# Side-chain swaps in a minibinder against RidA

The target is the enamine deaminase RidA from Alphaproteobacteria.

Target sequence: MPSKIDLLNPASLSPPTGYSHLAIVKAERQVHVSGQVAYDPMGKVVGEGDIAAQAEQVYANLAAALAAAGTDFTKVFKLVTYVVDLSTEKAVAVRKVRMKYLGDGPYPASTMVGVTALVDPRLLIEIEAIAALD

Starting binder: QEKKEIVIQKSEFEWLYQYLSDESKKKVQDFVSKNNIEVKLGKKSEADGGAEIYNALMDLIYDSVLEDLRNQ

All structures and outcomes here come from computation, and none from experiment.

Candidate 1. V65W and L69N alter binder helix 3, where Val65 touches target Val92 and Leu69 lies against target Thr88 and Glu89. The variant is predicted to bind far worse. No reliable pose emerges; crowding at 65 or lost hydrophobic contact at 69 could be responsible. The starting design remains the baseline.

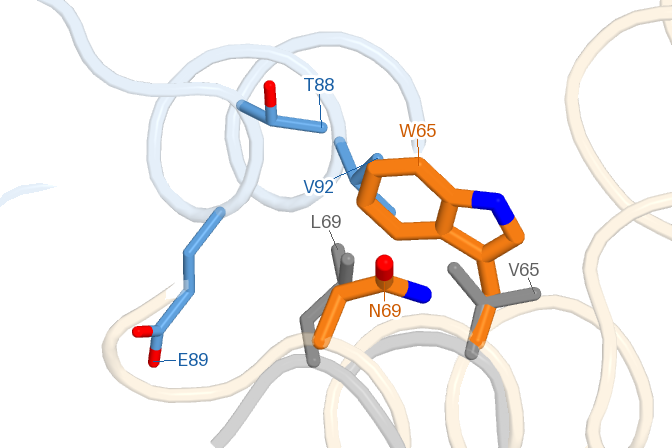
L69N and V65W overlaid on the baseline pose, with old side chains gray, new ones orange, and target Thr88, Glu89 and Val92 blue. The close-ups each come from a single predicted structure, whose polar contacts are dashed; the discussion ignores those that don't recur across predictions.

Candidate 2. S11E, K44L, L66T and L69A come together. Ser11 contacts the target's Pro16–Gly18 loop, Lys44 pairs with its Asp104, and the leucines cover its Thr88, Glu89, Val92 and Ala93. The swaps lower predicted affinity. The pose shifts, Glu11 meets target Tyr107, the Asp104 salt bridge disappears, and Thr66 keeps only Glu89. Ala69 retains its partners. Thinner packing plausibly contributes.

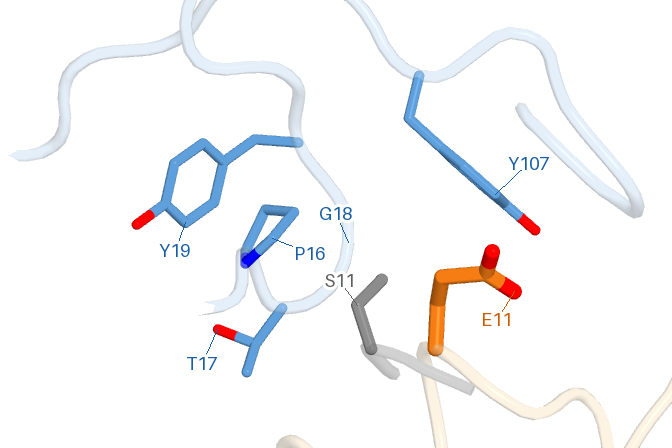
S11E with target Pro16, Thr17, Gly18 and Tyr107.

Candidate 3. A47P replaces a binder loop alanine with no lasting target contact. Predicted engagement remains about steady. Pro47 only grazes target Asp104, suggesting a peripheral position that tolerates a stiffer backbone. The swap is not kept.

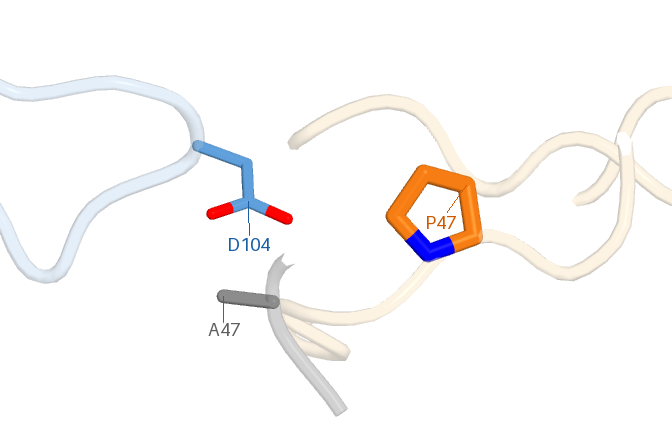
A47P near target Asp104, with the old binder overlaid on the new pose.

Candidate 4. S11A and K44E remove a serine hydrogen-bonded to the target's Gly18 backbone and the lysine paired with its Asp104. Following these swaps, the binder is expected to bind about as tightly as the baseline, which stays. Ala11 touches target Pro15 and Glu44 hydrogen-bonds to target Asn9, perhaps offsetting the losses.

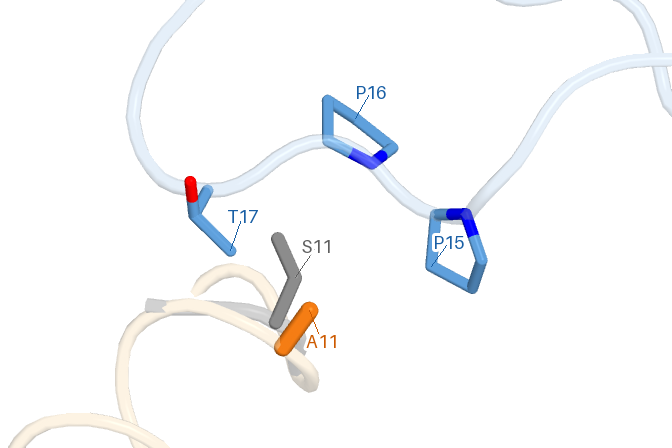
S11A beside target Pro15, Pro16 and Thr17, with the old binder overlaid on the new pose.

Candidate 5. The swaps are Y19A, D59M, Y62K and L69K. Binder Tyr19 and Leu69 touch target Thr88, Asp59 skims target Lys96 and Met99, and Tyr62 rests on target Val92, Arg95, Lys96 and Met99. The modelled grip loosens sharply, leaving no dependable pose. Replacing a ring with a positive charge beside Arg95 and Lys96 is one likely cause.

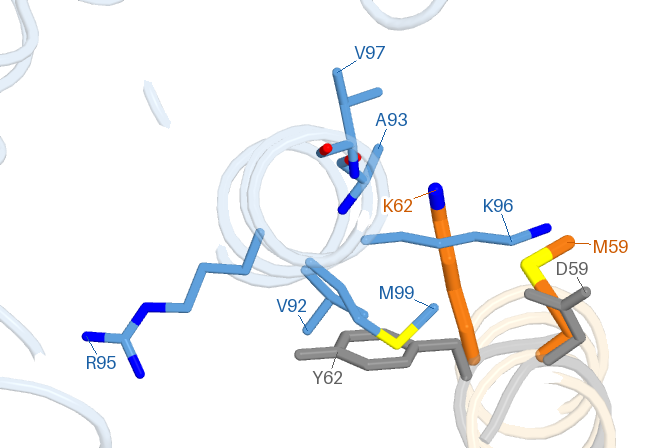
Y62K and D59M overlaid on the baseline pose, near target Val92, Arg95, Lys96 and Met99.

Candidate 6. E12K, Y54R, V65K and L66V are combined. Glu12 hydrogen-bonds to target Tyr107, Tyr54 brushes target Gly103 and Asp104, and Val65 and Leu66 share target Val92. With these applied, predicted binding goes far down. The binder cannot be placed with confidence; a charge against nonpolar Val92 may be part of the reason.

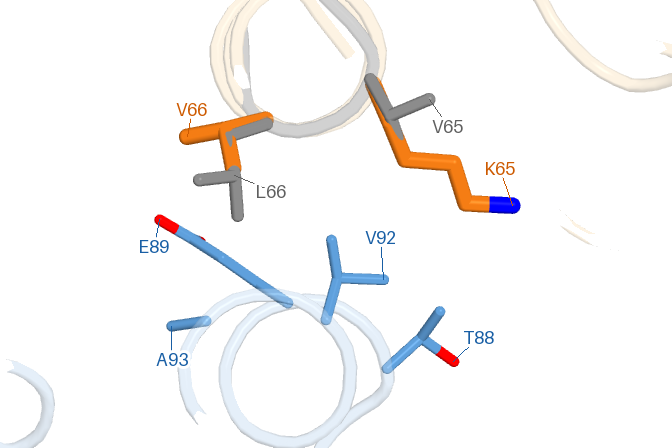
L66V and V65K overlaid on the baseline pose, near target Glu89, Val92 and Ala93.

Candidate 7. W15E replaces a helix 1 tryptophan touching target Thr17, Ala91, Val92 and Arg95. The variant is predicted to bind about as well. Glu15 keeps Thr17 and forms a salt bridge with Arg95, which may compensate for the missing ring. The baseline retains Trp15.

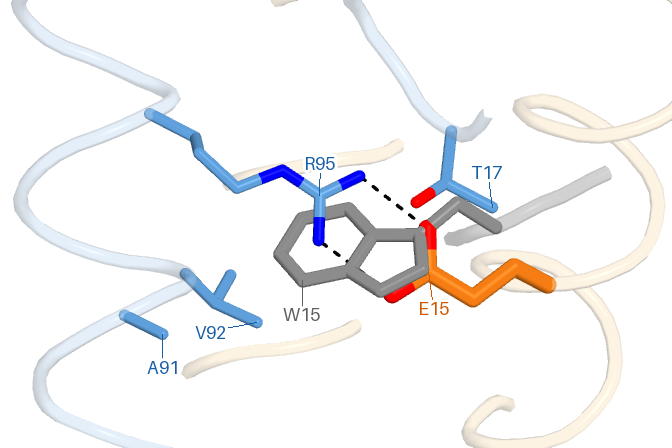
W15E with target Thr17, Ala91, Val92 and Arg95.

Candidate 8. E5K changes a strand residue without stable target contact, and Y62F changes the ring against target Val92, Arg95, Lys96 and Met99. The pair raises predicted affinity and becomes the baseline. Phe62 keeps all four partners, while binder Gln9 and Glu12 leave target Tyr107 for the Pro16–Gly18 loop. This patch, rich in nonpolar side-chain carbons, may prefer a ring without a hydroxyl, though neither swap is tested alone.

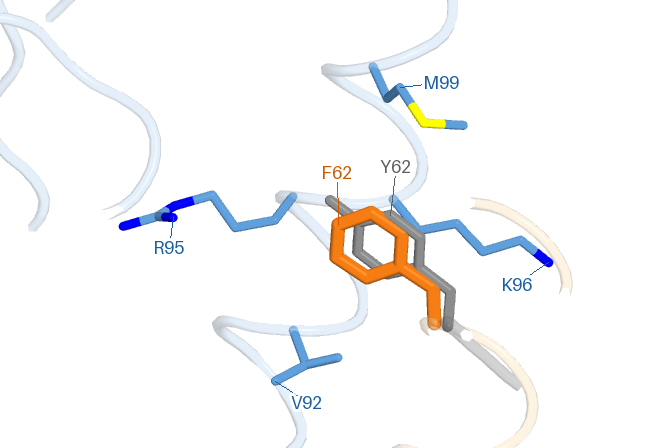
Y62F with target Val92, Arg95, Lys96 and Met99.

Candidate 9. The swaps are S11N, A47S, Y54A and L69R. Ser11 now contacts target Pro15 and Pro16, Ala47 grazes the target's Asp104 loop, Tyr54 contacts its Asp104 and Tyr107, and Leu69 covers its Thr88 and Glu89. Predicted engagement fades greatly, and no trustworthy pose remains. Losing both the ring at 54 and the leucine at 69 may strip away too much packing.

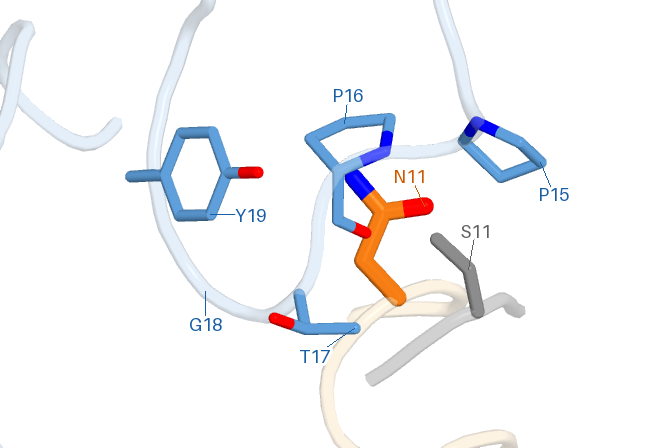
S11N overlaid on the baseline pose, beside target Pro15 through Tyr19.

Candidate 10. E46R changes a loop residue skimming target Pro106, and L66Q replaces the leucine on target Glu89, Val92 and Ala93. Afterward, the binder is expected to bind less tightly. Arg46 grazes target Asp104, and Gln66 makes only glancing contacts. Binder Ser45 gains hydrogen bonds, apparently too little to repay the lost leucine packing.

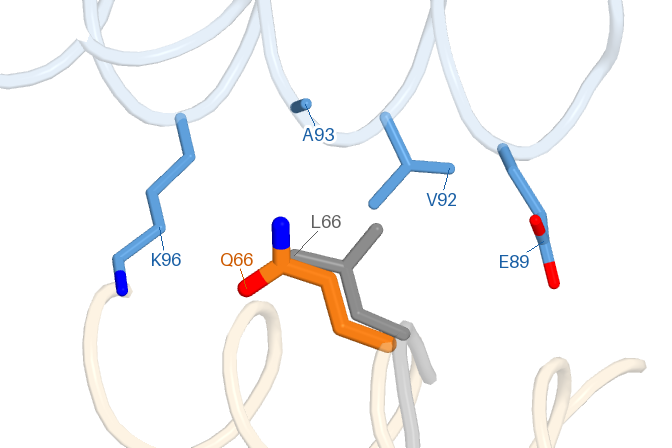
L66Q with target Glu89, Val92, Ala93 and Lys96.

Candidate 11. E12L and Y54W replace a glutamate against target Thr17 and Gly18 and a tyrosine that touches target Asp104 and hydrogen-bonds to target Tyr107. The modelled grip tightens, and both swaps enter the baseline. Leu12 keeps the same partners, while Trp54 lies on target Gly103 and Asp104 without that hydrogen bond. Burying leucine should cost less than burying a charge, and the broader ring may help, but their shares are unresolved.

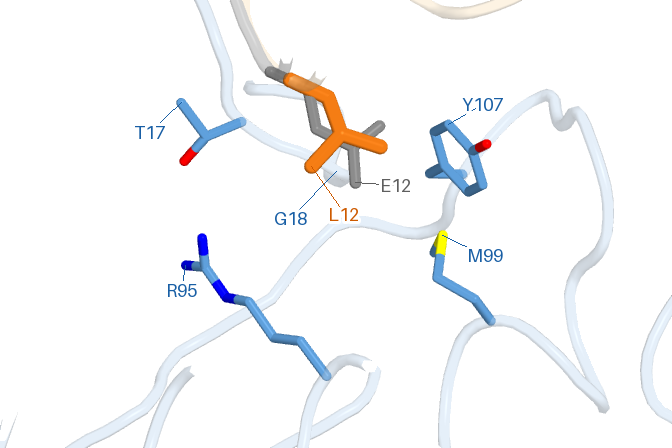
E12L with target Thr17, Gly18, Arg95, Met99 and Tyr107.

Candidate 12. Y19I replaces the binder's helix 1 tyrosine, which leans on target Thr88. With this swap, computed binding goes down steeply. Ile19 has no lasting target contact, and binder Lys44 loses a hydrogen bond to the target's Gly105 backbone. The shorter, branched side chain probably cannot reach Thr88.

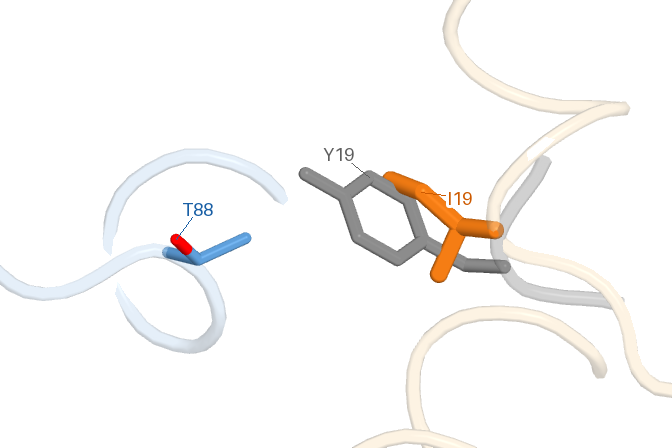
Y19I beside target Thr88.

Candidate 13. F62H and R70T alter the ring on the target's Val92–Met99 patch and the arginine salt-bridged to its Glu89. The variant is predicted to bind worse. His62 keeps target Lys96 and Met99 but loses Val92 and Arg95, and Thr70 offers Glu89 only a hydrogen bond. Both the smaller, more polar ring and the missing charge pair could matter.

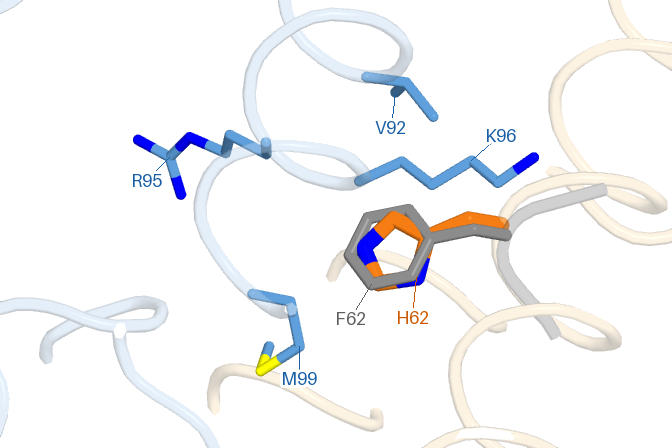
F62H with target Val92, Arg95, Lys96 and Met99.

Candidate 14. Q9W replaces a strand glutamine hydrogen-bonded to the backbone of target Gly18 and Tyr19, and L66Y replaces the leucine on target Glu89, Val92 and Ala93. Together they greatly lower predicted affinity. Trp9 still touches target Pro16 and Tyr107 but makes neither bond, and both Tyr66 and binder Phe62 lose Val92. The larger rings seem to fit poorly.

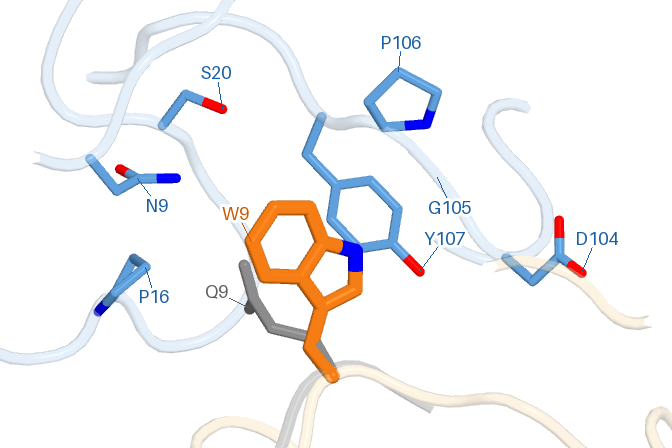
Q9W with target Pro16, Tyr107 and neighboring residues.

Candidate 15. E46K reverses the charge of a binder loop residue that currently has no stable target contact. Predicted engagement intensifies, and Lys46 joins the baseline. It only brushes target Asp104, while binder Ser45 gains contacts with target Asp104 and Tyr107 and binder Lys44 loses its salt bridge. Positive charge may help the loop settle near Asp104; if so, L66Q masks any similar benefit from arginine in candidate 10.

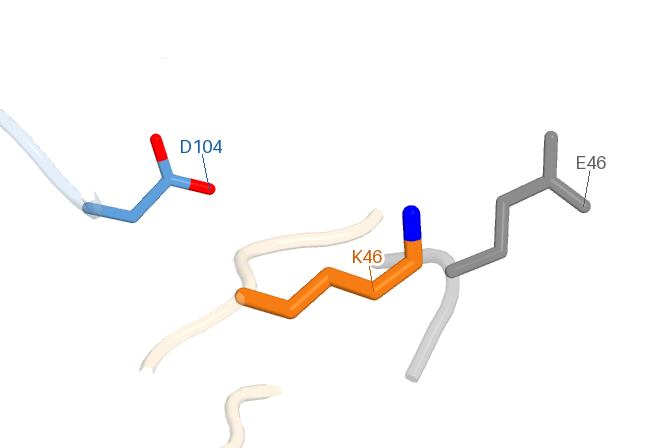
E46K near target Asp104, with the old binder overlaid on the new pose.

Candidate 16. Q9E, F62I, V65I and R70M come together. Gln9 hydrogen-bonds to target Gly18, Phe62 and Val65 share target Val92, and Arg70 pairs with target Glu89. Following these swaps, the binder is expected to bind far less tightly. No credible pose results, so blaming the lost ring or the altered polar partners is conjecture.

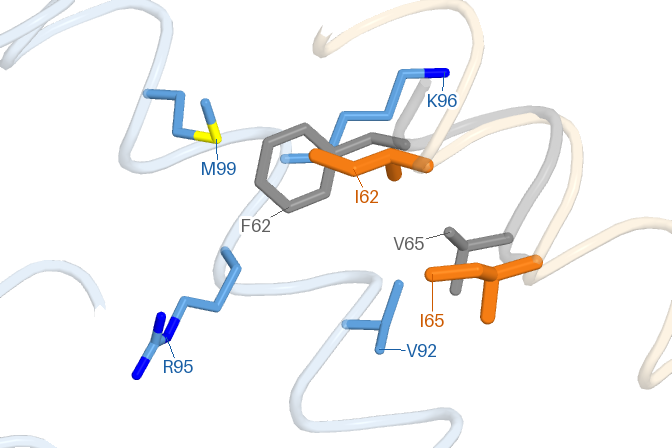
F62I and V65I with target Val92, Arg95, Lys96 and Met99.

Candidate 17. Q1S, K26Q, G50Y and A51K change the binder's N-terminus, helix 2, a loop and helix 3, all at positions without lasting target contact. The modelled grip tightens, and all four are kept. Only Lys51 reaches the target, faintly, at Asp104. The contacts do not explain the gain.

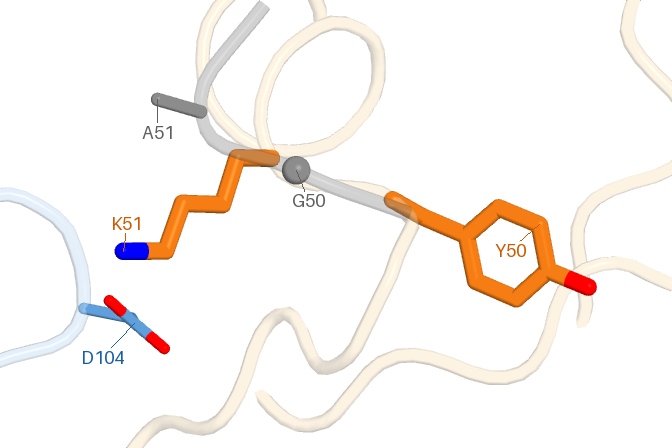
A51K and G50Y near target Asp104.

Candidate 17 is the best design overall, with a confidently modelled interface and far better predicted binding than the start. It carries Q1S, E5K, E12L, K26Q, E46K, G50Y, A51K, Y54W and Y62F.

Final binder: SEKKKIVIQKSLFEWLYQYLSDESKQKVQDFVSKNNIEVKLGKKSKADGYKEIWNALMDLIFDSVLEDLRNQ

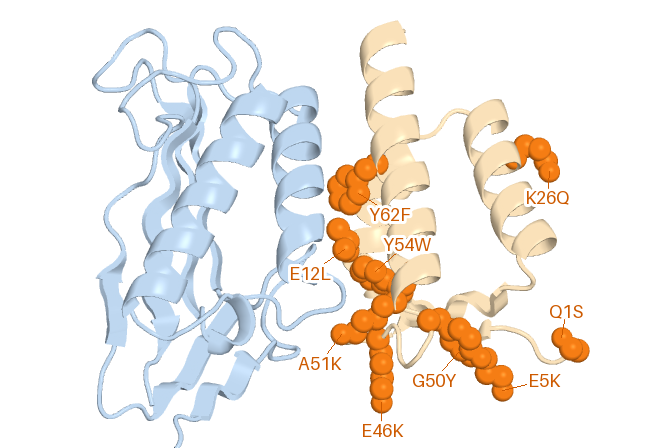
The final complex, with the target pale blue, the binder pale orange and side chains that differ from the start as orange spheres.

The predictions favor nonpolar coverage of the target helix from Thr88 to Met99. On the binder, that means phenylalanine at 62, valine at 65, leucines at 66 and 69, and a tyrosine at 19 to reach Thr88. Binder Asp63 and Arg70 flank this patch with salt bridges to target Lys96 and Glu89, and position 15 accepts either tryptophan or glutamate.

Against the target's loops, they favor a hydrogen-bonding glutamine at binder position 9, leucine at 12 together with tryptophan at 54, and lysine at 46 near target Asp104. They argue against isoleucine at 19 and, on evidence from combined swaps only, against smaller or charged residues at 62, bulky or charged ones at 65, and replacing either leucine at 66 or 69.